What can a small protein do with a tryptophan that sits in a loop at the edge of its binding site? That is the most distinctive residue of this site on acylphosphatase from Niabella, and near it lie a helix with charged and oily side chains, a short strand and an aspartate-bearing loop. The binder is a 90-residue minibinder. All structures and outcomes here come from a structure prediction model; nothing has been measured in a lab.

Target sequence: MKTKKIVITGKVQGVFFRKSAKEQADIMGILGTAENQSDGSVLIYAAGDEEPLQRFTDWCRKGPANATVTQVEVTDVPETQEYRWFEILG
Starting binder sequence: MSSLSDEELIAELMRLFRKFAEKYGENSIYYLAFLGAESFIKNGRPIREKVARNAGALLHYGAKPPKLEEEAREIIERVYRKLKEKYLER

Predicted complex (target, then binder):
Amino acid sequence: MKTKKIVITGKVQGVFFRKSAKEQADIMGILGTAENQSDGSVLIYAAGDEEPLQRFTDWCRKGPANATVTQVEVTDVPETQEYRWFEILG
Amino acid sequence: MSSLSDEELIAELMRLFRKFAEKYGENSIYYLAFLGAESFIKNGRPIREKVARNAGALLHYGAKPPKLEEEAREIIERVYRKLKEKYLER
């Protein structure tokens, strides 16, 4: 199990990005959180096995149909929080 | 009606996911669902609750093109209905 911090930039708020991400995470077995940031980005912490986590990260580069993703920054981070499921914050 | 145990239902669902993953390839929703379930089993996570949540997400996602195969949708819906009552809150 690994945890990634994923920051998604573009037209990504108000387009159901977080809801779509939760659906993908529930399908792929990814735990974590999704949260809108004040700078207009979406912040995701995603925890899972390497292959499902890579597939989830790849989805984030596309997003839902109404989103325009211009950049995705991915950082490996220490596993510092236990997640039960994938949750939308805020 | 067949009275399958939860373990038998999960095994049948996993077989279905593998069947359609082989047919449609590793970018398909079936492959992604298989990866998620396999990850939970491998890591000893709550597979029954995971499968119930996964089925719910698949039913919502699979209502969009490309739609789920009807055979797959029927089995997923049945699994969701049964496991939701047992393993998900309300």

The tryptophan is the target's Trp85. In the starting model, Glu49, Lys50 and Arg53 on the binder's helix 3 lie against it. Farther along that helix, Leu58 and Tyr61 cover the target's Ile27, while helix 2 reaches the target's Asp49, Glu51 and Arg55. Each variant below is compared with the running best, which at first is this starting design.

Positions 39, 50 and 57

Problem: Take p.Ser39Ala on helix 2 with p.Lys50Glu and p.Ala57Leu on helix 3. Can the interface absorb all three?

Solution: This variant is predicted to impair binding severely, and the running best stays. Before the change, Ser39 hydrogen-bonds to the target's Asp49, Lys50 packs on Trp85, and Ala57 only grazes Glu23, Asp26 and Ile27. Afterward the model finds no placement it trusts, so there are no new contacts to read. Losing the serine's hydroxyl may contribute, but the three effects cannot be separated.

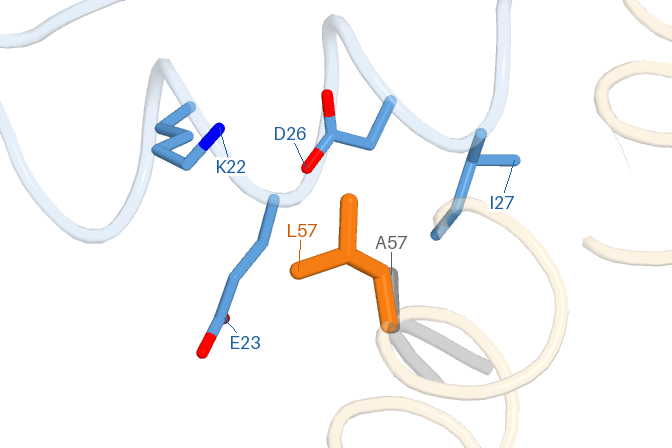
Close-up of p.Ala57Leu, with the old side chain gray, the new one orange and the target's Lys22, Glu23, Asp26 and Ile27 blue. In every panel, a dashed line is a polar contact in that particular model; only those that persist from model to model count as bonds in the text.

Position 49

Problem: What happens if p.Glu49Gly strips the side chain from one position on helix 3?

Solution: The substitution is predicted to diminish binding by a large margin, and it is not kept. In the running best, Glu49 forms a salt bridge with the target's Arg84 and packs on Trp85. Glycine can do neither with a side chain, which probably matters here, as this is the only change. The model no longer commits to a pose.

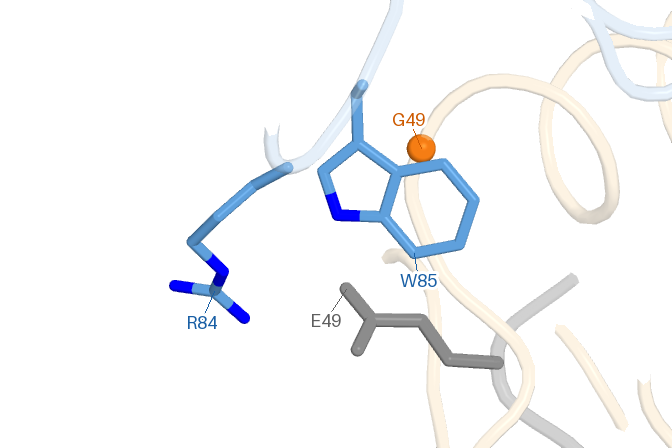
Close-up of p.Glu49Gly, laid onto the earlier pose, with the target's Arg84 and Trp85.

Positions 40, 42 and 45

Problem: Now p.Phe40Tyr and p.Lys42Arg on helix 2 join p.Arg45Leu in the loop after it. Does this trio help or hurt?

Solution: Together they are predicted to improve binding, and the variant becomes the running best. Tyr40 still packs on the target's Gly29 and adds a hydrogen bond to the backbone of Asp26. Arg42 keeps the salt bridge that Lys42 makes with Asp49. Arg45 has no steady contact, whereas Leu45 packs on Leu31, a sensible match of nonpolar surfaces. The credit belongs to the set.

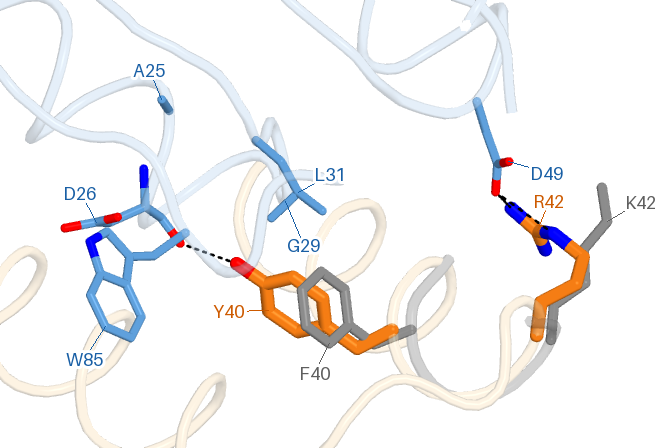
Close-up of p.Phe40Tyr and p.Lys42Arg, with the target's Ala25, Asp26, Gly29, Leu31, Asp49 and Trp85.

Positions 39, 40 and 54

Problem: Consider p.Ser39Gln and p.Tyr40Asp on helix 2 with p.Asn54Tyr on helix 3. What should we expect?

Solution: Binding is predicted to be greatly impaired, so the running best is unchanged. Ser39 starts with its hydrogen bond to the target's Asp49, Tyr40 with its bond to the backbone of Asp26 and its packing on Gly29, and Asn54 with a hydrogen bond to the backbone of Ile27. None can be traced in the variant, whose pose is uncertain. Aspartate lacks tyrosine's aromatic surface, one possible cause among three.

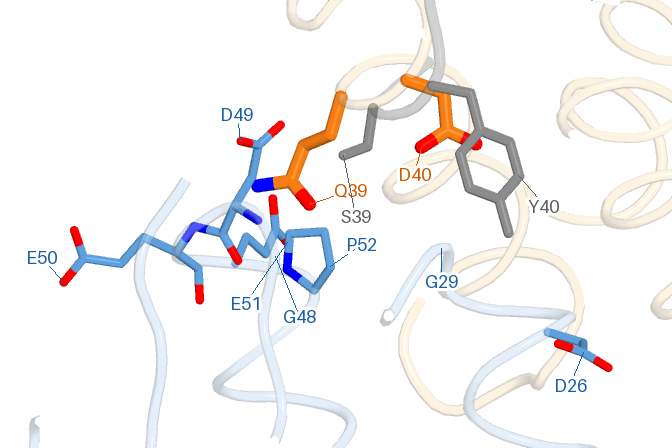
Close-up of p.Tyr40Asp and p.Ser39Gln, laid onto the earlier pose, with the target's Asp26, Gly29, Gly48, Asp49, Glu50, Glu51 and Pro52.

Positions 26, 39 and 50

Problem: Suppose p.Glu26Lys, in the loop before helix 2, comes with p.Ser39Tyr and p.Lys50Glu. Two of these reverse a charge. Does the target accept them?

Solution: The combination is predicted to impair binding heavily and is set aside. Beforehand, Glu26 makes a backbone hydrogen bond to the target's Arg55, Ser39 bonds to Asp49, and Lys50 reaches the backbone of Arg84. The new model gives no dependable arrangement. Lysine at 26 would bring positive charge toward Arg55, a plausible problem, though the other two changes may share the blame.

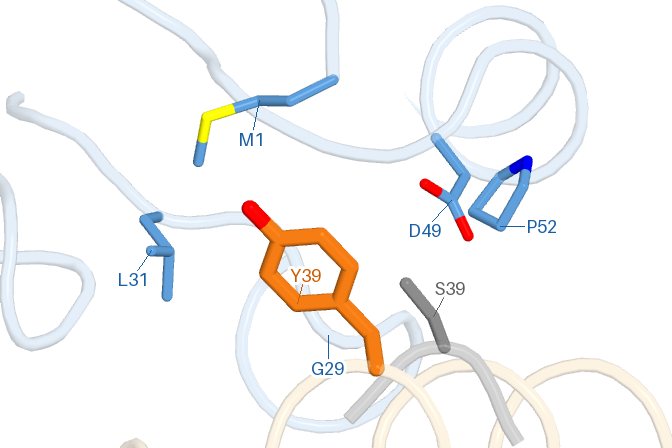
Close-up of p.Ser39Tyr, with the target's Met1, Gly29, Leu31, Asp49 and Pro52.

Position 54

Problem: On helix 3, p.Asn54Ser trades an amide for a small hydroxyl. Is that a loss?

Solution: It is predicted to improve binding, and Ser54 enters the running best. The contacts do not explain why. Asn54 hydrogen-bonds to the backbone of the target's Ile27, while Ser54 merely brushes Asp26 and Ile27. The binder's Tyr61 also stops packing on Ile27. On paper the interface has lost something, yet the prediction rises.

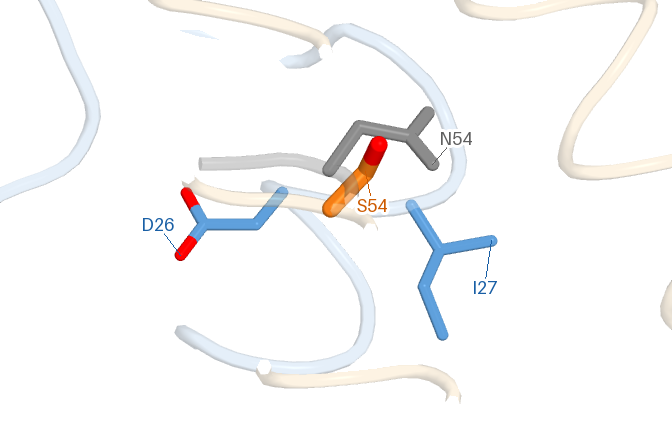
Close-up of p.Asn54Ser, with the target's Asp26 and Ile27.

Position 57

Problem: With p.Ala57Asn alone on helix 3, can a larger, polar side chain replace a small one?

Solution: The substitution is predicted to diminish binding, and Ala57 remains. Alanine packs on the target's Glu23 and Ile27; asparagine keeps only Ile27. Elsewhere, Ile29 leaves Ile27 and His60 leaves Glu23, while Tyr31 gains packing on Glu51 and Glu49 gains it on Trp85. Small alanine may simply suit this spot better.

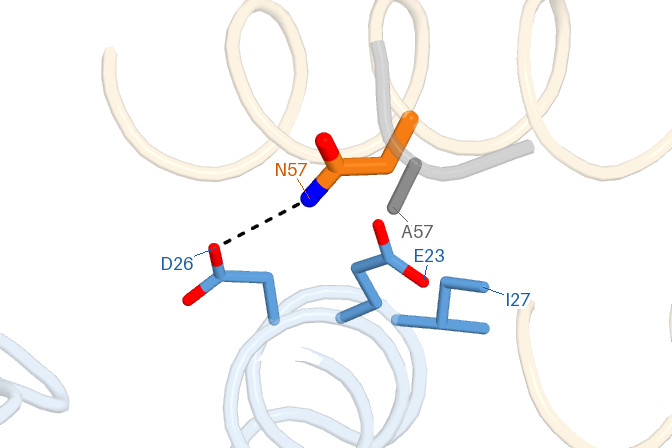
Close-up of p.Ala57Asn, with the target's Glu23, Asp26 and Ile27.

Positions 26, 32 and 45

Problem: Next come p.Glu26Tyr before helix 2, p.Leu32Ile on it and p.Leu45Ile after it. Are the two leucine swaps mild enough for the set to work?

Solution: The variant is predicted to impair binding by a wide margin, and the running best holds. There, Glu26 has both a salt bridge and a backbone hydrogen bond to the target's Arg55, Leu32 packs on Met28 and Arg55, and Leu45 lightly touches Met1 and Leu31. The altered complex has no reliable pose. Tyrosine brings no negative charge for Arg55, which may count, but the leucine swaps are not cleared.

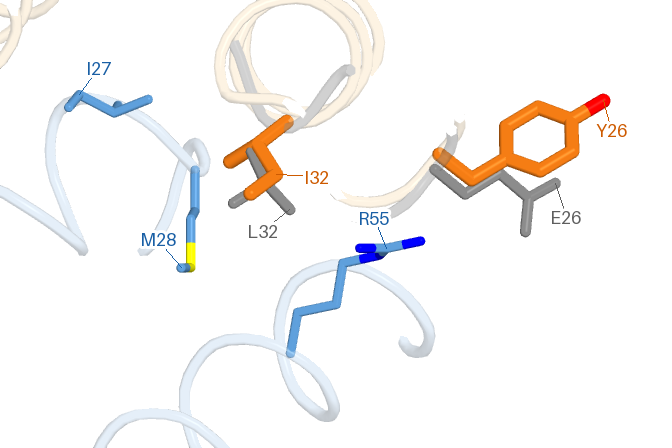
Close-up of p.Leu32Ile and p.Glu26Tyr, with the target's Ile27, Met28 and Arg55.

Position 33

Problem: Does p.Ala33Leu on helix 2 gain anything by adding oily bulk?

Solution: Predicted binding is essentially unchanged, and Ala33 stays. Either side chain makes only marginal contact with the target's Ile27. Around it, Tyr61 gains a hydrogen bond to Gln24 and packing on Ile27, and Gly62 gains a backbone hydrogen bond to Glu23. Against that, Tyr40 loses Leu31, Lys50 loses the backbone of Asp26, and Ala57 loses Glu23. The gains and losses may roughly cancel.

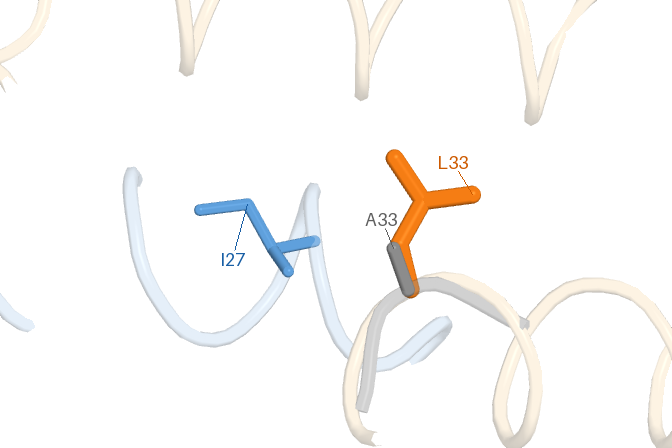
Close-up of p.Ala33Leu, with the target's Ile27.

Position 43

Problem: At the end of helix 2, p.Asn43Tyr offers a ring in place of an amide. Is more surface better?

Solution: It is predicted to impair binding, so Asn43 is retained. Asn43 packs on the target's Met1 and hydrogen-bonds to Asp49. Tyr43 keeps that bond and packs on Asp49 but gives up Met1, and the neighboring Ser39 loses its own bond to Asp49. The bulkier ring may disturb a shared arrangement around the aspartate.

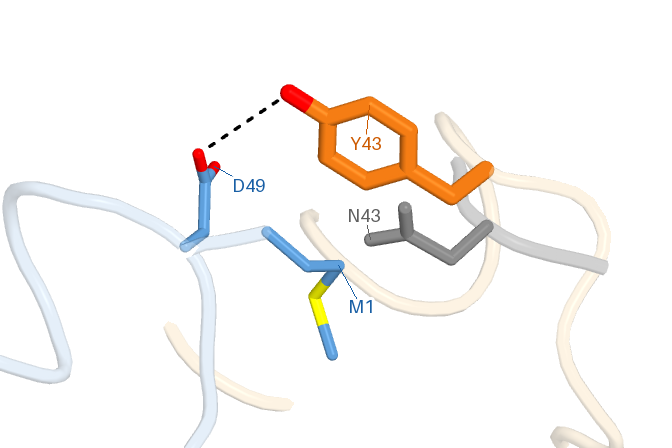
Close-up of p.Asn43Tyr, with the target's Met1 and Asp49.

Positions 26, 42 and 61

Problem: What if three sites turn nonpolar at once, through p.Glu26Leu, p.Arg42Phe on helix 2 and p.Tyr61Leu on helix 3?

Solution: The change is predicted to diminish binding drastically and is not carried forward. Glu26 is paired with the target's Arg55, and Arg42 with Asp49; Tyr61 scarcely meets Gln24. No trustworthy pose survives. Removing both charged partners is a likely contributor, though their separate shares remain unknown.

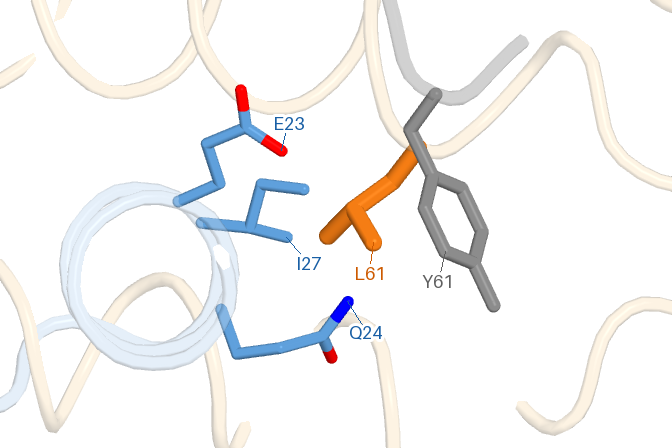
Close-up of p.Tyr61Leu, laid onto the earlier pose, with the target's Glu23, Gln24 and Ile27.

Position 50

Problem: Lys50 on helix 3 becomes histidine in p.Lys50His. Can a shorter, ringed side chain take over?

Solution: The substitution is predicted to boost binding by a large margin, and His50 joins the running best. Again the contacts give no clear reason. Lys50 hydrogen-bonds to the backbone of the target's Asp26 and Ile27, whereas His50 only skims those residues and Gly29. The binder's Arg90 also comes near Arg84, a pairing of like charges that should not help.

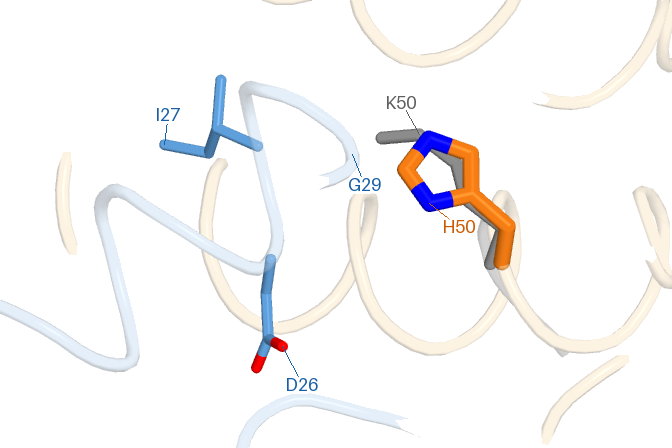
Close-up of p.Lys50His, with the target's Asp26, Ile27 and Gly29.

Position 53

Problem: Arg53 on helix 3 sits near a target lysine. Does p.Arg53Ala bring relief?

Solution: No, it is predicted to impair binding, and the arginine stays. Arg53 is close to the like-charged Lys22 but also packs on the target's Asp26 and Trp85. Ala53 retains only Asp26, and Glu26 loses its salt bridge with Arg55. Arg90 also moves out of range of Arg84. The long side chain's cover over Trp85 may outweigh its awkward charge.

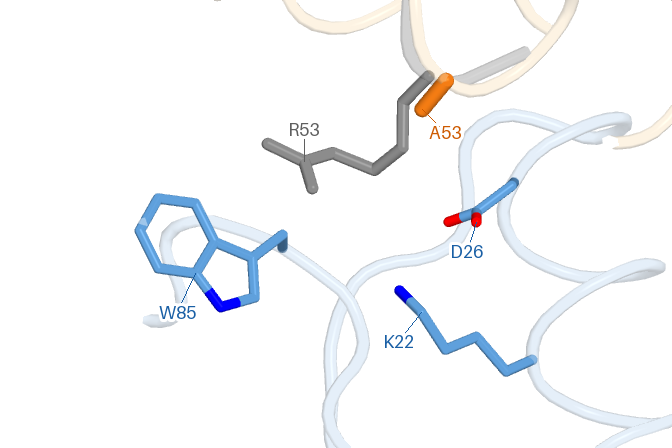
Close-up of p.Arg53Ala, with the target's Lys22, Asp26 and Trp85.

Position 65

Problem: In the loop after helix 3, p.Pro65His changes a residue away from the interface. Does distance make it harmless?

Solution: Predicted binding barely moves, and Pro65 is kept. Neither proline nor histidine has a steady contact with the target, which fits the flat result. The only listed difference is that Arg90 is no longer near the target's Arg84.

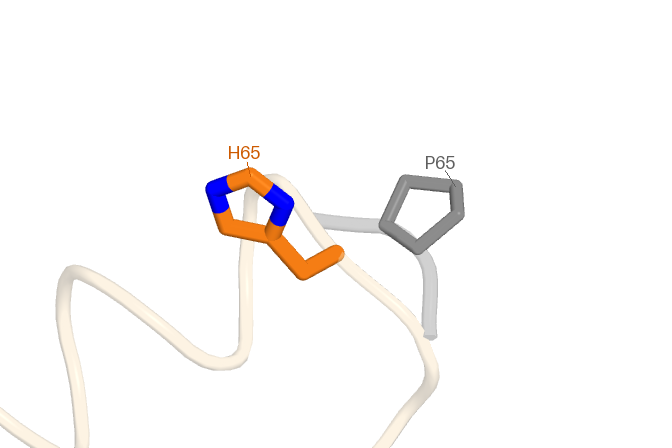
Close-up of p.Pro65His, with no target residue close enough to be drawn.

Positions 40, 57 and 58

Problem: Try p.Tyr40Glu on helix 2 with p.Ala57Ile and p.Leu58Gln on helix 3. Which surfaces are at stake?

Solution: The trio is predicted to impair binding severely, leaving the running best in place. Tyr40 packs on the target's Gly29 and Leu31, Ala57 on Glu23 and Ile27, and Leu58 on Ile27. With the changes, the pose is too uncertain to interpret. Polar glutamine is a doubtful partner for Ile27, but nothing isolates its effect.

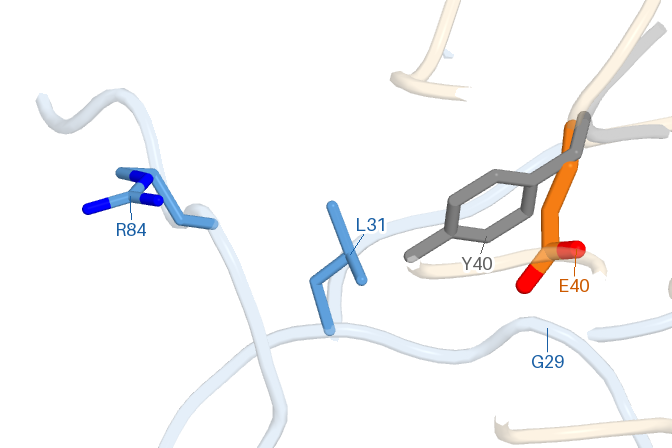
Close-up of p.Tyr40Glu, with the target's Gly29, Leu31 and Arg84.

Positions 35, 39 and 54

Problem: Finally for helix 2's middle, p.Leu35Trp and p.Ser39Ala are combined with p.Ser54Met on helix 3. Does extra bulk pay for a lost hydroxyl?

Solution: Binding is predicted to be strongly diminished, and the variant is rejected. Leu35 packs on the target's Glu51, but Trp35 hardly meets Glu51 and Pro52. Ala39 still packs on Asp49 without the hydrogen bond, as its side chain cannot form one. Residue 54 touches Asp26 and Ile27 only faintly either way, and Tyr31 loses Arg55. The cause remains shared.

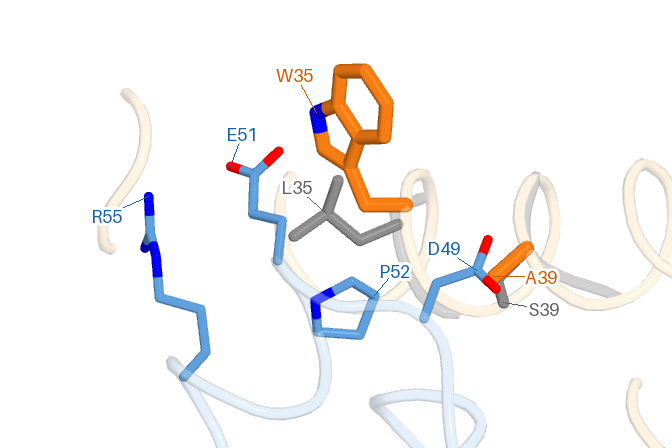
Close-up of p.Ser39Ala and p.Leu35Trp, with the target's Asp49, Glu51, Pro52 and Arg55.

What the target wants

The overall best is the variant that carries Tyr40, Arg42, Leu45, His50 and Ser54, and it is predicted to bind far better than the starting design.

Final binder sequence: MSSLSDEELIAELMRLFRKFAEKYGENSIYYLAFLGAESYIRNGLPIREHVARSAGALLHYGAKPPKLEEEAREIIERVYRKLKEKYLER

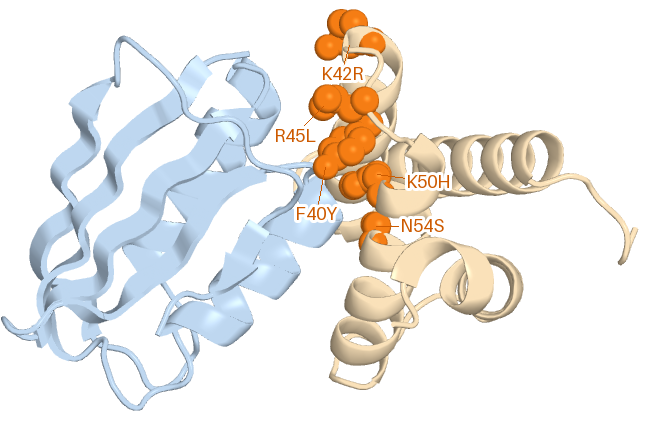
The whole final complex, with the target pale blue, the binder pale orange and the side chains that differ from the start as orange spheres.

So what do the predictions favor? Around the target's Ile27, they favor a small residue at 57 and nonpolar Ile29 and Leu58, although Leu58 is tested only in company. Near Trp85, Arg53 is worth keeping for its reach. Glu49 matters in the starting design, but the final model lists no contact for it, so its present role is less clear.

For the target's charged residues, opposite charge is the safer choice: Glu26 facing Arg55, and Arg42 facing Asp49. Every replacement of Glu26 fails, though always alongside other changes. Ser39 and Asn43 also serve Asp49 with hydrogen bonds; a tyrosine at 43 is best avoided, and changes at 39 look risky but are never tested alone. Tyr40 and Leu45 suit the nonpolar patch by Leu31 and Met1, with credit shared among their group.

Histidine at 50 and serine at 54 are favored on their own evidence, though their contacts do not say why. That is a lesson too: counting visible contacts does not always foretell the prediction, and whether this design binds in reality remains unknown.